# A nanobody against a DUF1579 domain, swap by swap

The surface this nanobody covers on its target, a DUF1579 domain-containing protein, is a patchwork of strands and loops that mixes charged side chains, small polar ones and exposed backbone. The structures and changes in binding described here all come from computation, not measurement.

Target sequence: MGDFDFYVGTWNVVNRRLRERLTGSDEWEEFPGVSVAHGFFGGGGNFDEITFPTKGFSGATLRIFDPSTEQWSIYWMNSGRGELEQPPMVGRFVDGVGRFYADDKHEGRPVRCRFIWSEITATTARWEQAFSVDGERTWETNWIMTSTRAAD

Starting nanobody: EVQLVESGGRLVRTGGSLRLSCAASGFTSNINNVGWFRQAPGKEREVVAAITIRNGIIWHADSVKGRFTISRDNAKNTVYLQMNSLKPEDTAVYYCAAYTVGDEYSSEPDYWGQGTQVTVSS

A model of the two together, with the target as the first chain:
Amino acid sequence: MGDFDFYVGTWNVVNRRLRERLTGSDEWEEFPGVSVAHGFFGGGGNFDEITFPTKGFSGATLRIFDPSTEQWSIYWMNSGRGELEQPPMVGRFVDGVGRFYADDKHEGRPVRCRFIWSEITATTARWEQAFSVDGERTWETNWIMTSTRAAD
Amino acid sequence: EVQLVESGGRLVRTGGSLRLSCAASGFTSNINNVGWFRQAPGKEREVVAAITIRNGIIWHADSVKGRFTISRDNAKNTVYLQMNSLKPEDTAVYYCAAYTVGDEYSSEPDYWGQGTQVTVSS
């Protein structure tokens, strides 16, 4: 509980995203983001909207702590779709590093998805997403967010 | 469909100020974001500022932060770029460009203006 309290506030985000996933391509794009995050449930909940000013969409993320399992569920929403993405990413923080997993699909192909939150300080944070198609033996990182807290 | 027309580019001295305008017309209801891009001769086009239409989130590139300010006048369907403390390296053709709703995998704006020349002299 409280593990996402560091993220409350406004962040300037540098996005690096792989243009094609699971094709062997190493072509990346870079684009800005702005995230505004709020806490609730006394640290048991967290949500943000991330806006990508040079893209045609925004994202929103809901993060809910389950005291019975001591794990977080992380739900993603895309502004162009009217749904809460399922299943949630599930996991926890250990020694300042958060790892979260879900089974998902990419263009109909089954994948294992992983989020890692790391490099967390009062003013920085890193998030990454990776896919595995071989039972977590190898991972292809396909999106990295390098975040710096905006000055208020 | 959507037409974007830039204006206000001209010759200015180092340290001067300039305001660019981008007037949008046509089917503007699906515009999500507007950005200002620039391209100097022999260089790649780069985004310098952007604004989301609905919630007013503003971004500026580090190279212009503190000197350039993007803004919007919703009543006029116009986006501005206020350029202060201009430097010779700001010399470029400035374009406004628009992203439409729902194209999350596109890295390119859907509509471009014709561009307006800004020249900053020593």
């Amino acid at each position: 509980m409280g593990d996402f309290d560091f993220y409350v506030g406004t962040w300037n985000v540098v996005n690096r995203r792989l243009r094609e996933r699971l094709t062997g391509s190493d072509e990346w794009e870079e684009f800005p983001g702005v995230s505004v995050a709020h806490g609730f449930f006394g640290g048991g909940g967290n949500f943000d909207e991330i806006t990508f000013p040079t893209k045609g969409f925004s994202g929103a993320t809901l993060r809910i702590f389950d005291p019975s399992t001591e794990q977080w569920s992380i739900y993603w929403m895309n502004s162009g779709r009217g749904e809460l993405e399922q299943p949630p990413m599930v996991g926890r923080f250990v020694d300042g590093v958060g790892r979260f997993y879900a089974d998902d699909k990419h263009e109909g192909r089954p994948v294992r998805c992983r989020f890692i939150w790391s490099e967390i300080t009062a003013t920085t944070a890193r998030w990454e997403q990776a896919f595995s198609v071989d039972g977590e033996r190898t991972w292809e990182t396909n999106w990295i967010m390098t975040s710096t807290r905006a000055a208020d | 469909e959507v037409q974007l027309v830039e204006s206000g580019g001209r010759l200015v001295r180092t340290g001067g100020s300039l305001r660019l305008s981008c007037a949008a017309s046509g089917f503007t209801s699906n515009i999500n974001n507007v950005g200002w891009f620039r391209q100097a001769p022999g260089k790649e086009r780069e985004v310098v500022a952007a604004i989301t239409i609905r919630n007013g989130i503003i971004w500026h590139a580090d190279s212009v932060k503190g000197r350039f300010t993007i803004s919007r006048d919703n009543a006029k369907n116009t986006v501005y770029l206020q350029m202060n403390s201009l430097k010779p390296e700001d010399t470029a053709v400035y374009y406004c460009a628009a992203y439409t709703v729902g194209d999350e995998y596109s890295s390119e704006p859907d509509y471009w203006g014709q561009g307006t020349q800004v020249t900053v002299s020593s």

Numbering runs sequentially along each chain, not by an antibody scheme. At the outset, all three of the binder's CDR loops meet the target loop from Phe52 to Ser58. CDR2 also rests on target Pro32, Val34 and Thr51, while CDR3 reaches target Arg17, Asn78 and Arg81. Each step modifies the working design, meaning the best one so far.

## 1. p.Tyr99Asn and p.Asp103Leu

Carrying p.Tyr99Asn and p.Asp103Leu in CDR3, the modelled complex appears less stable than the starting one. Binder Tyr99 lies against target Thr54 and Lys55 and hydrogen-bonds to the Thr54 backbone, whereas binder Asp103 has no lasting contact. The variant cannot be placed reliably on the target, so its contacts offer no explanation. Both swaps are dropped.

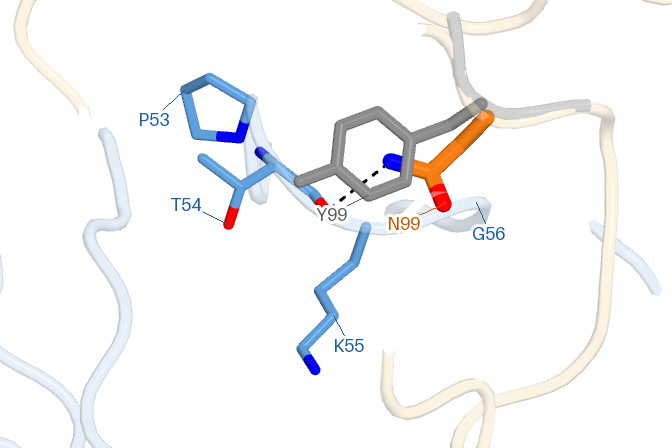
The p.Tyr99Asn swap, old side chain gray and new one orange, with target Pro53 to Gly56 in blue. In every panel, a dashed line is a polar contact in that particular model; only those that persist from model to model count as bonds in the text.

## 2. p.Arg54Tyr

The p.Arg54Tyr swap in CDR2 enhances predicted affinity. The arginine has no steady partner, but the tyrosine rests on target Glu49 and hydrogen-bonds to both Glu49 and Ser58. Binder Asn55 gains a bond to target Thr51, although binder Glu104 loses its salt bridge to target Arg81. A rigid ring tipped with a hydroxyl seems to suit this polar patch. Tyr54 joins the working design.

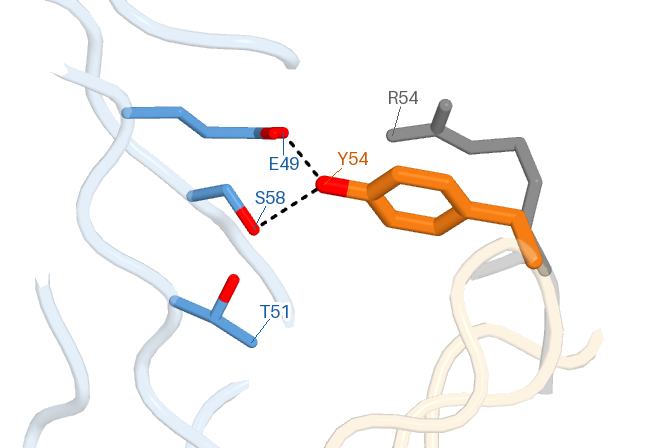
The p.Arg54Tyr swap beside target Glu49, Thr51 and Ser58.

## 3. p.Asn32Glu

For p.Asn32Glu in CDR1, the computed verdict is much worse binding. The asparagine only brushes target Lys55, Gly56 and Phe57. Glutamate packs against Phe57 and hydrogen-bonds to target Ser58, while binder Asn33 loses its bond to the target Pro53 backbone. That loss, or the cost of stripping water from a carboxylate, may outweigh the new contacts. Asn32 stays.

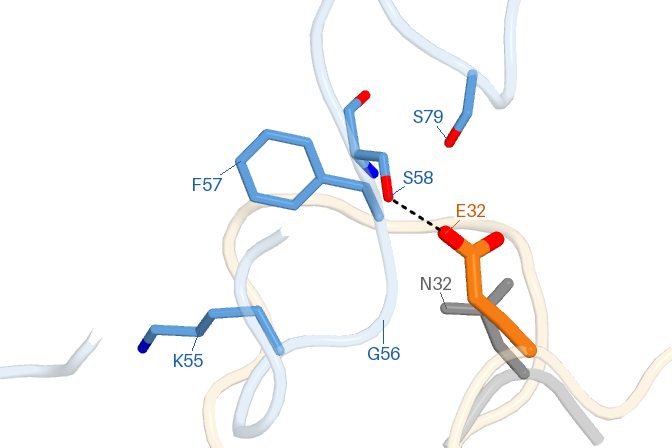
The p.Asn32Glu swap with target Lys55 to Ser58 and Ser79.

## 4. p.Tyr105Gln

With p.Tyr105Gln in CDR3, the binder is expected to be on par with the working design. Tyrosine lies against target Arg17 and Arg21 and hydrogen-bonds to the latter, while glutamine merely grazes Arg17. Those contacts apparently add little net stability, but without a gain Tyr105 remains.

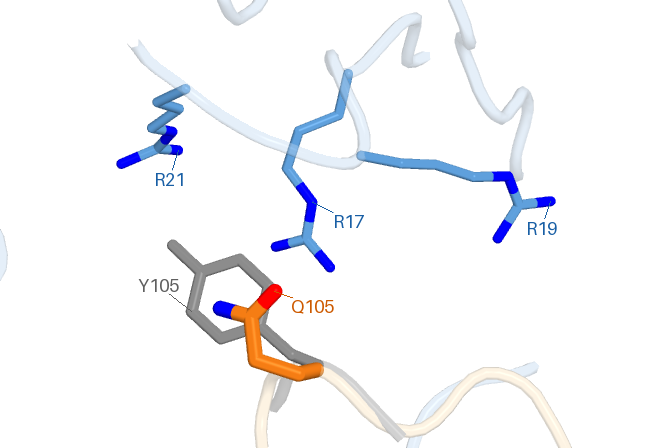
The p.Tyr105Gln swap near target Arg17, Arg19 and Arg21.

## 5. p.Asn30Arg and p.Thr100Leu

Together, p.Asn30Arg in CDR1 and p.Thr100Leu in CDR3 have a neutral influence on predicted binding. Before and after, binder position 30 has no steady partner and position 100 just skims target Gly56, which fits a peripheral role. Some contacts shift elsewhere, with no evident net cost. Neither swap is kept.

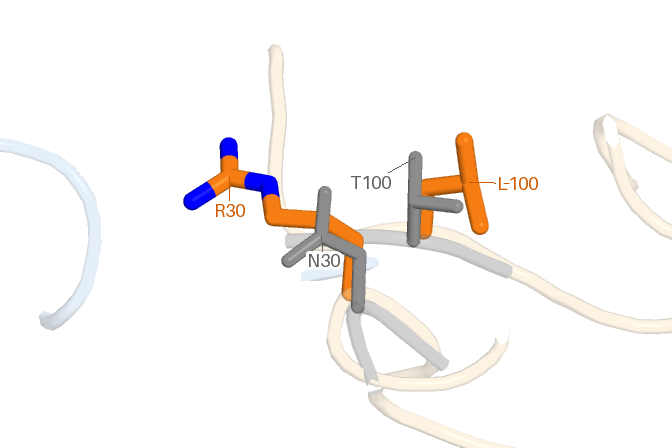
The p.Thr100Leu and p.Asn30Arg swaps, with no target residue near enough to draw.

## 6. p.Asn33Gln and p.Glu104Asp

With p.Asn33Gln in CDR1 and p.Glu104Asp in CDR3, the computed complex looks less stable than that of the working design. The longer Gln33 still touches target Pro53 and reaches Gly56, but gives up the bond to the Pro53 backbone. The shorter Asp104 trades hydrogen bonds with target Arg17 and Asn78 for a salt bridge with Arg81. Changing reach by one carbon may spoil hydrogen-bond geometry, though neither swap can be blamed alone. Both are discarded.

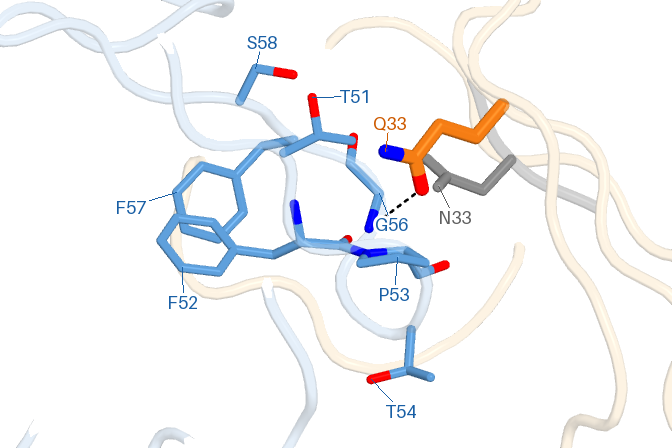
The p.Asn33Gln swap among target residues including Phe52, Pro53 and Gly56.

## 7. p.Trp59Tyr

The p.Trp59Tyr swap in CDR2 is neutral for predicted affinity. Tryptophan covers target Pro32, Pro53 and Thr54, and tyrosine retains both prolines. Aromatic faces sit well on proline rings, so the smaller side chain probably does the essential job. The working design keeps Trp59.

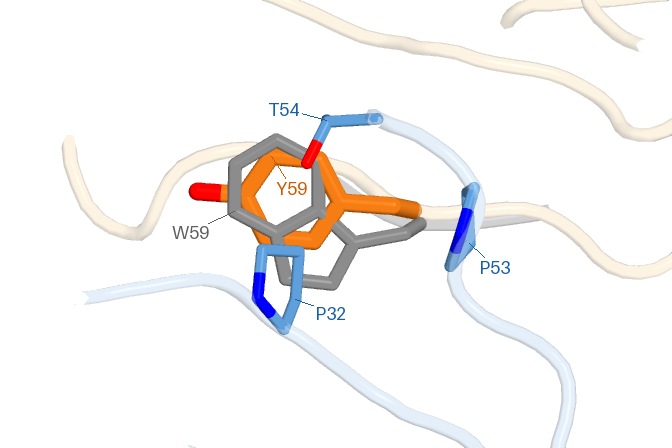
The p.Trp59Tyr swap with target Pro32, Pro53 and Thr54.

## 8. p.Asn55Ile

The prediction for p.Asn55Ile in CDR2 is sharply worsened binding. Asparagine hydrogen-bonds to target Thr51, which the isoleucine side chain cannot do; it only brushes target Glu49. Binder Tyr54 also loses its hold on target Glu49 and Ser58, suggesting that the asparagine helps seat its neighbour. Asn55 is retained.

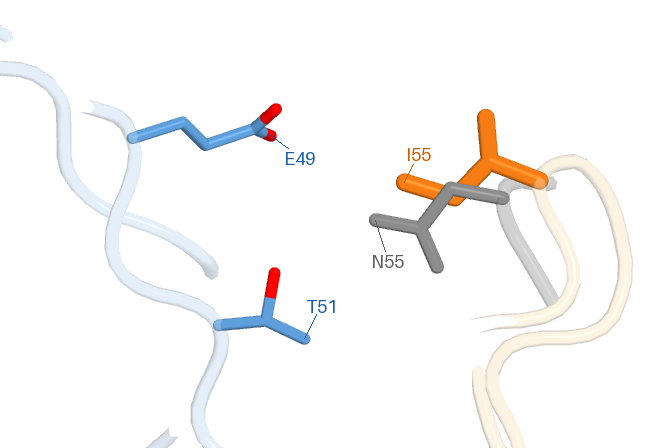
The p.Asn55Ile swap beside target Glu49 and Thr51.

## 9. p.Asn33Ser

With p.Asn33Ser in CDR1, the nanobody is expected to bind far better than the working design. Like asparagine, serine touches target Pro53 and bonds to its backbone, so the differences lie nearby. Binder Asn32 gains a bond to the target Lys55 backbone and packs against Gly56, and binder Tyr54 settles onto target Ser58, although binder Tyr99 loses its bond to target Thr54. The smaller side chain plausibly lets CDR1 sit closer. Ser33 is carried forward.

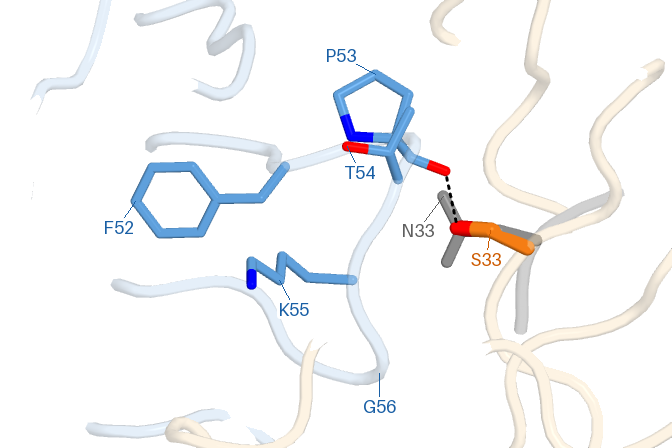
The p.Asn33Ser swap against target Phe52 to Gly56.

## 10. p.Tyr99Asn

On its own, p.Tyr99Asn disfavors modelled binding. Tyrosine leans on target Thr54 and Lys55; asparagine keeps the Lys55 contact and bonds to the Thr54 backbone. However, binder Asn32 and Tyr54 each lose a hydrogen bond, and binder Ser33 loses its packing. In this setting, the ring may help steady the surrounding interface. Tyr99 stays.

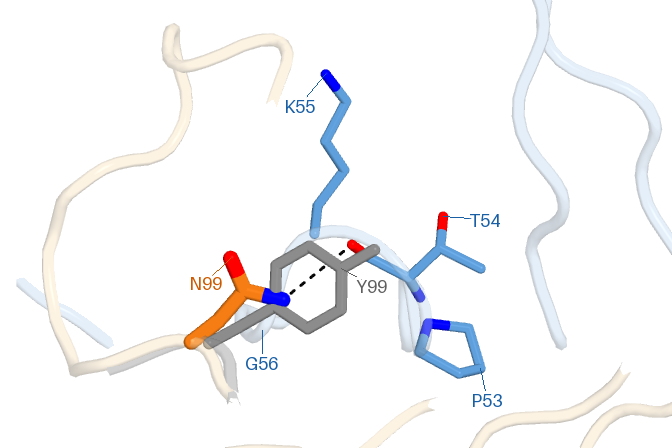
The p.Tyr99Asn swap with target Pro53, Thr54, Lys55 and Gly56.

## 11. p.Tyr54Asn

Carrying p.Tyr54Asn, the predicted complex appears far less stable than that of the working design. Tyrosine both packs against and hydrogen-bonds to target Glu49 and Ser58, whereas asparagine scarcely reaches Glu49. Since arginine also fared worse here, polarity alone seems insufficient without the ring's shape. Tyr54 remains.

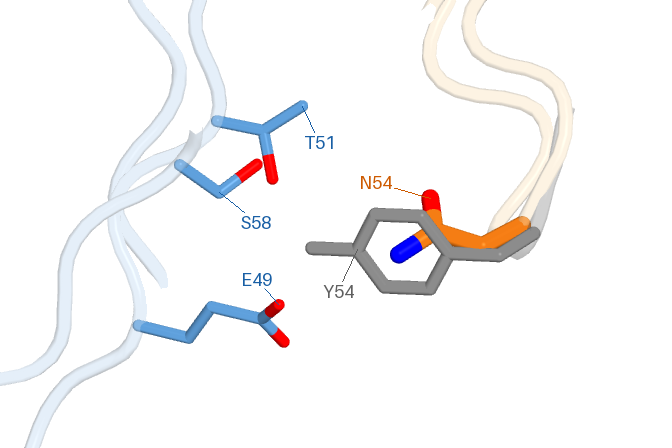
The p.Tyr54Asn swap near target Glu49, Thr51 and Ser58.

## 12. p.Ser107Ile

The p.Ser107Ile swap in CDR3 leaves computed affinity about the same. Both side chains only skim target Arg19, Glu29 and Lys55, a charged patch that probably offers a hydrophobic group little to bury itself against. The swap is not adopted.

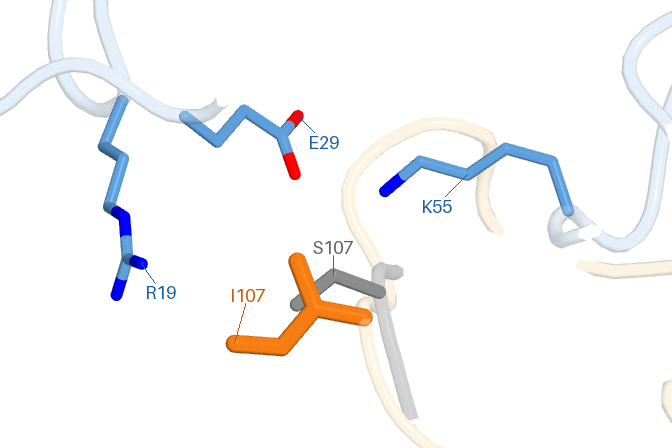
The p.Ser107Ile swap with target Arg19, Glu29 and Lys55.

## 13. p.Ser33Ala

For p.Ser33Ala, the modelled verdict is much weaker binding. Without the hydroxyl, the bond to the target Pro53 backbone disappears along with the packing, leaving a faint touch on target Gly56. Binder Asn32 also lets go of target Lys55 and Gly56. Small size alone appears not to be enough, and Ser33 stays.

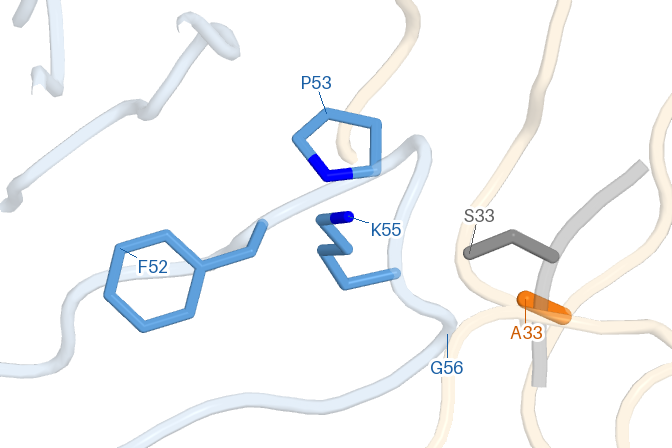
The p.Ser33Ala swap beside target Phe52, Pro53, Lys55 and Gly56.

## 14. p.Ile58Tyr and p.Val101Tyr

Together, p.Ile58Tyr in CDR2 and p.Val101Tyr in CDR3 favor predicted binding. Binder position 58 merely exchanges a glancing contact with target Val34 for one with Pro53. At position 101, valine hardly reaches target Gly56 and Gly80, but tyrosine lies across Ser79 and Gly80. Binder Ala50 gains contact with target Thr54, while binder Gly102 loses its backbone bond to target Gly56. The added packing could explain the gain, but neither swap is tested alone. Both enter the working design.

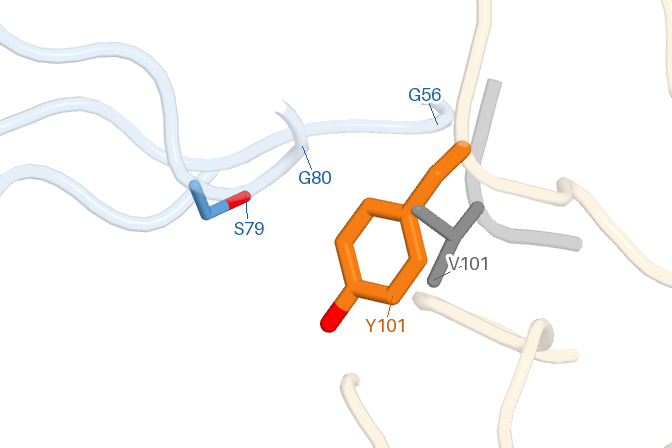
The p.Val101Tyr swap with target Gly56, Ser79 and Gly80.

## 15. p.Tyr99Asn and p.Ser107Arg

With p.Tyr99Asn and p.Ser107Arg, binding is expected to match the working design. Binder Asn99 again replaces packing on target Thr54 with a bond to its backbone. Binder Ser107 by now hydrogen-bonds to target Arg19; arginine instead brings a like charge near Arg19 but forms a salt bridge with target Glu27. The bridge might offset the cost seen in step 10, though the background also differs. Neither swap is kept.

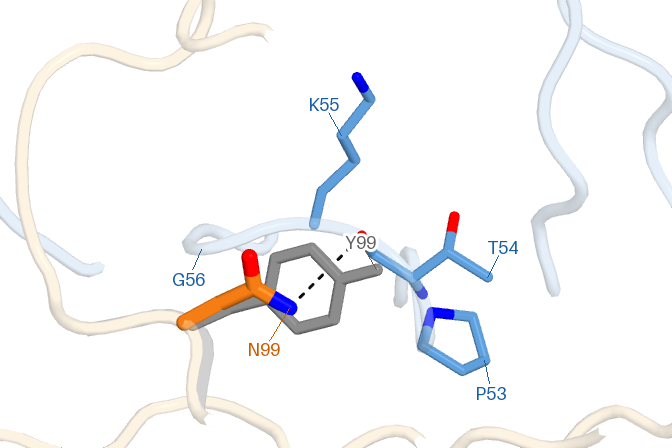
The p.Tyr99Asn swap alongside target Pro53 to Gly56.

## 16. p.Asn32Glu and p.Tyr105Asp

Bearing p.Asn32Glu and p.Tyr105Asp, the modelled complex appears less stable than that of the working design. Binder Glu32 trades the bond to the target Lys55 backbone for bonds to target Phe57, Ser58 and Ser79. Binder Asp105 loses the tyrosine's packing against target Arg17 and Arg21. As in step 3, new hydrogen bonds may not repay the cost of shielding a charge from water, but either swap could contribute. Both are dropped.

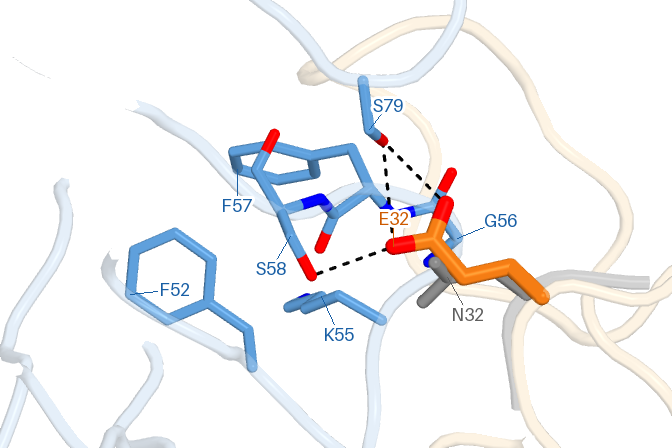
The p.Asn32Glu swap with target Phe52, Lys55 to Ser58, and Ser79.

## What this target wants from a binder

The best design in the series comes from step 14. It carries p.Asn33Ser, p.Arg54Tyr, p.Ile58Tyr and p.Val101Tyr, has a confidently modelled interface, and is predicted to bind far better than the start.

Final nanobody: EVQLVESGGRLVRTGGSLRLSCAASGFTSNINSVGWFRQAPGKEREVVAAITIYNGIYWHADSVKGRFTISRDNAKNTVYLQMNSLKPEDTAVYYCAAYTYGDEYSSEPDYWGQGTQVTVSS

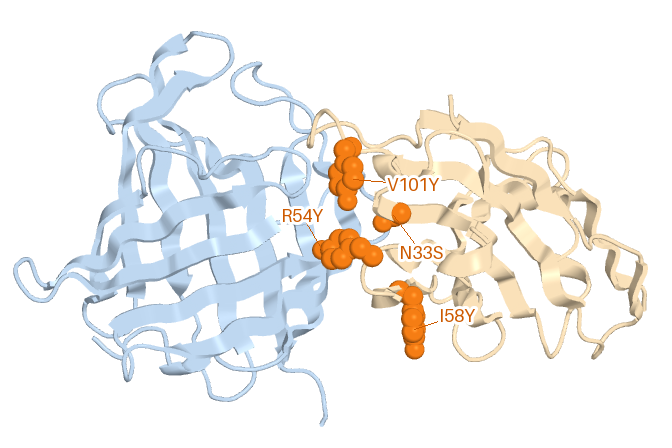
The whole final complex, target pale blue and binder pale orange, with side chains that differ from the start as orange spheres.

The predictions favor a close, polar fit around the target's Phe52 to Ser58 loop and the adjoining strand. On the binder, that means a small hydrogen-bond donor, serine, at 33, neutral asparagines at 32 and 55, and a tyrosine at 54 spanning target Glu49 and Ser58. Tyrosine is the safer choice at binder position 99, either tryptophan or tyrosine serves at 59, and the tyrosines at 58 and 101 are favored as a pair. Positions 30, 100, 105 and 107 tolerate some change without benefit.

The predictions argue against glutamate at 32, isoleucine at 55, losing the ring at 54, and either enlarging Ser33 or removing its hydroxyl. Several of the costliest swaps also disturb a neighbour's contacts, so a new hydrogen bond is best judged together with what it displaces.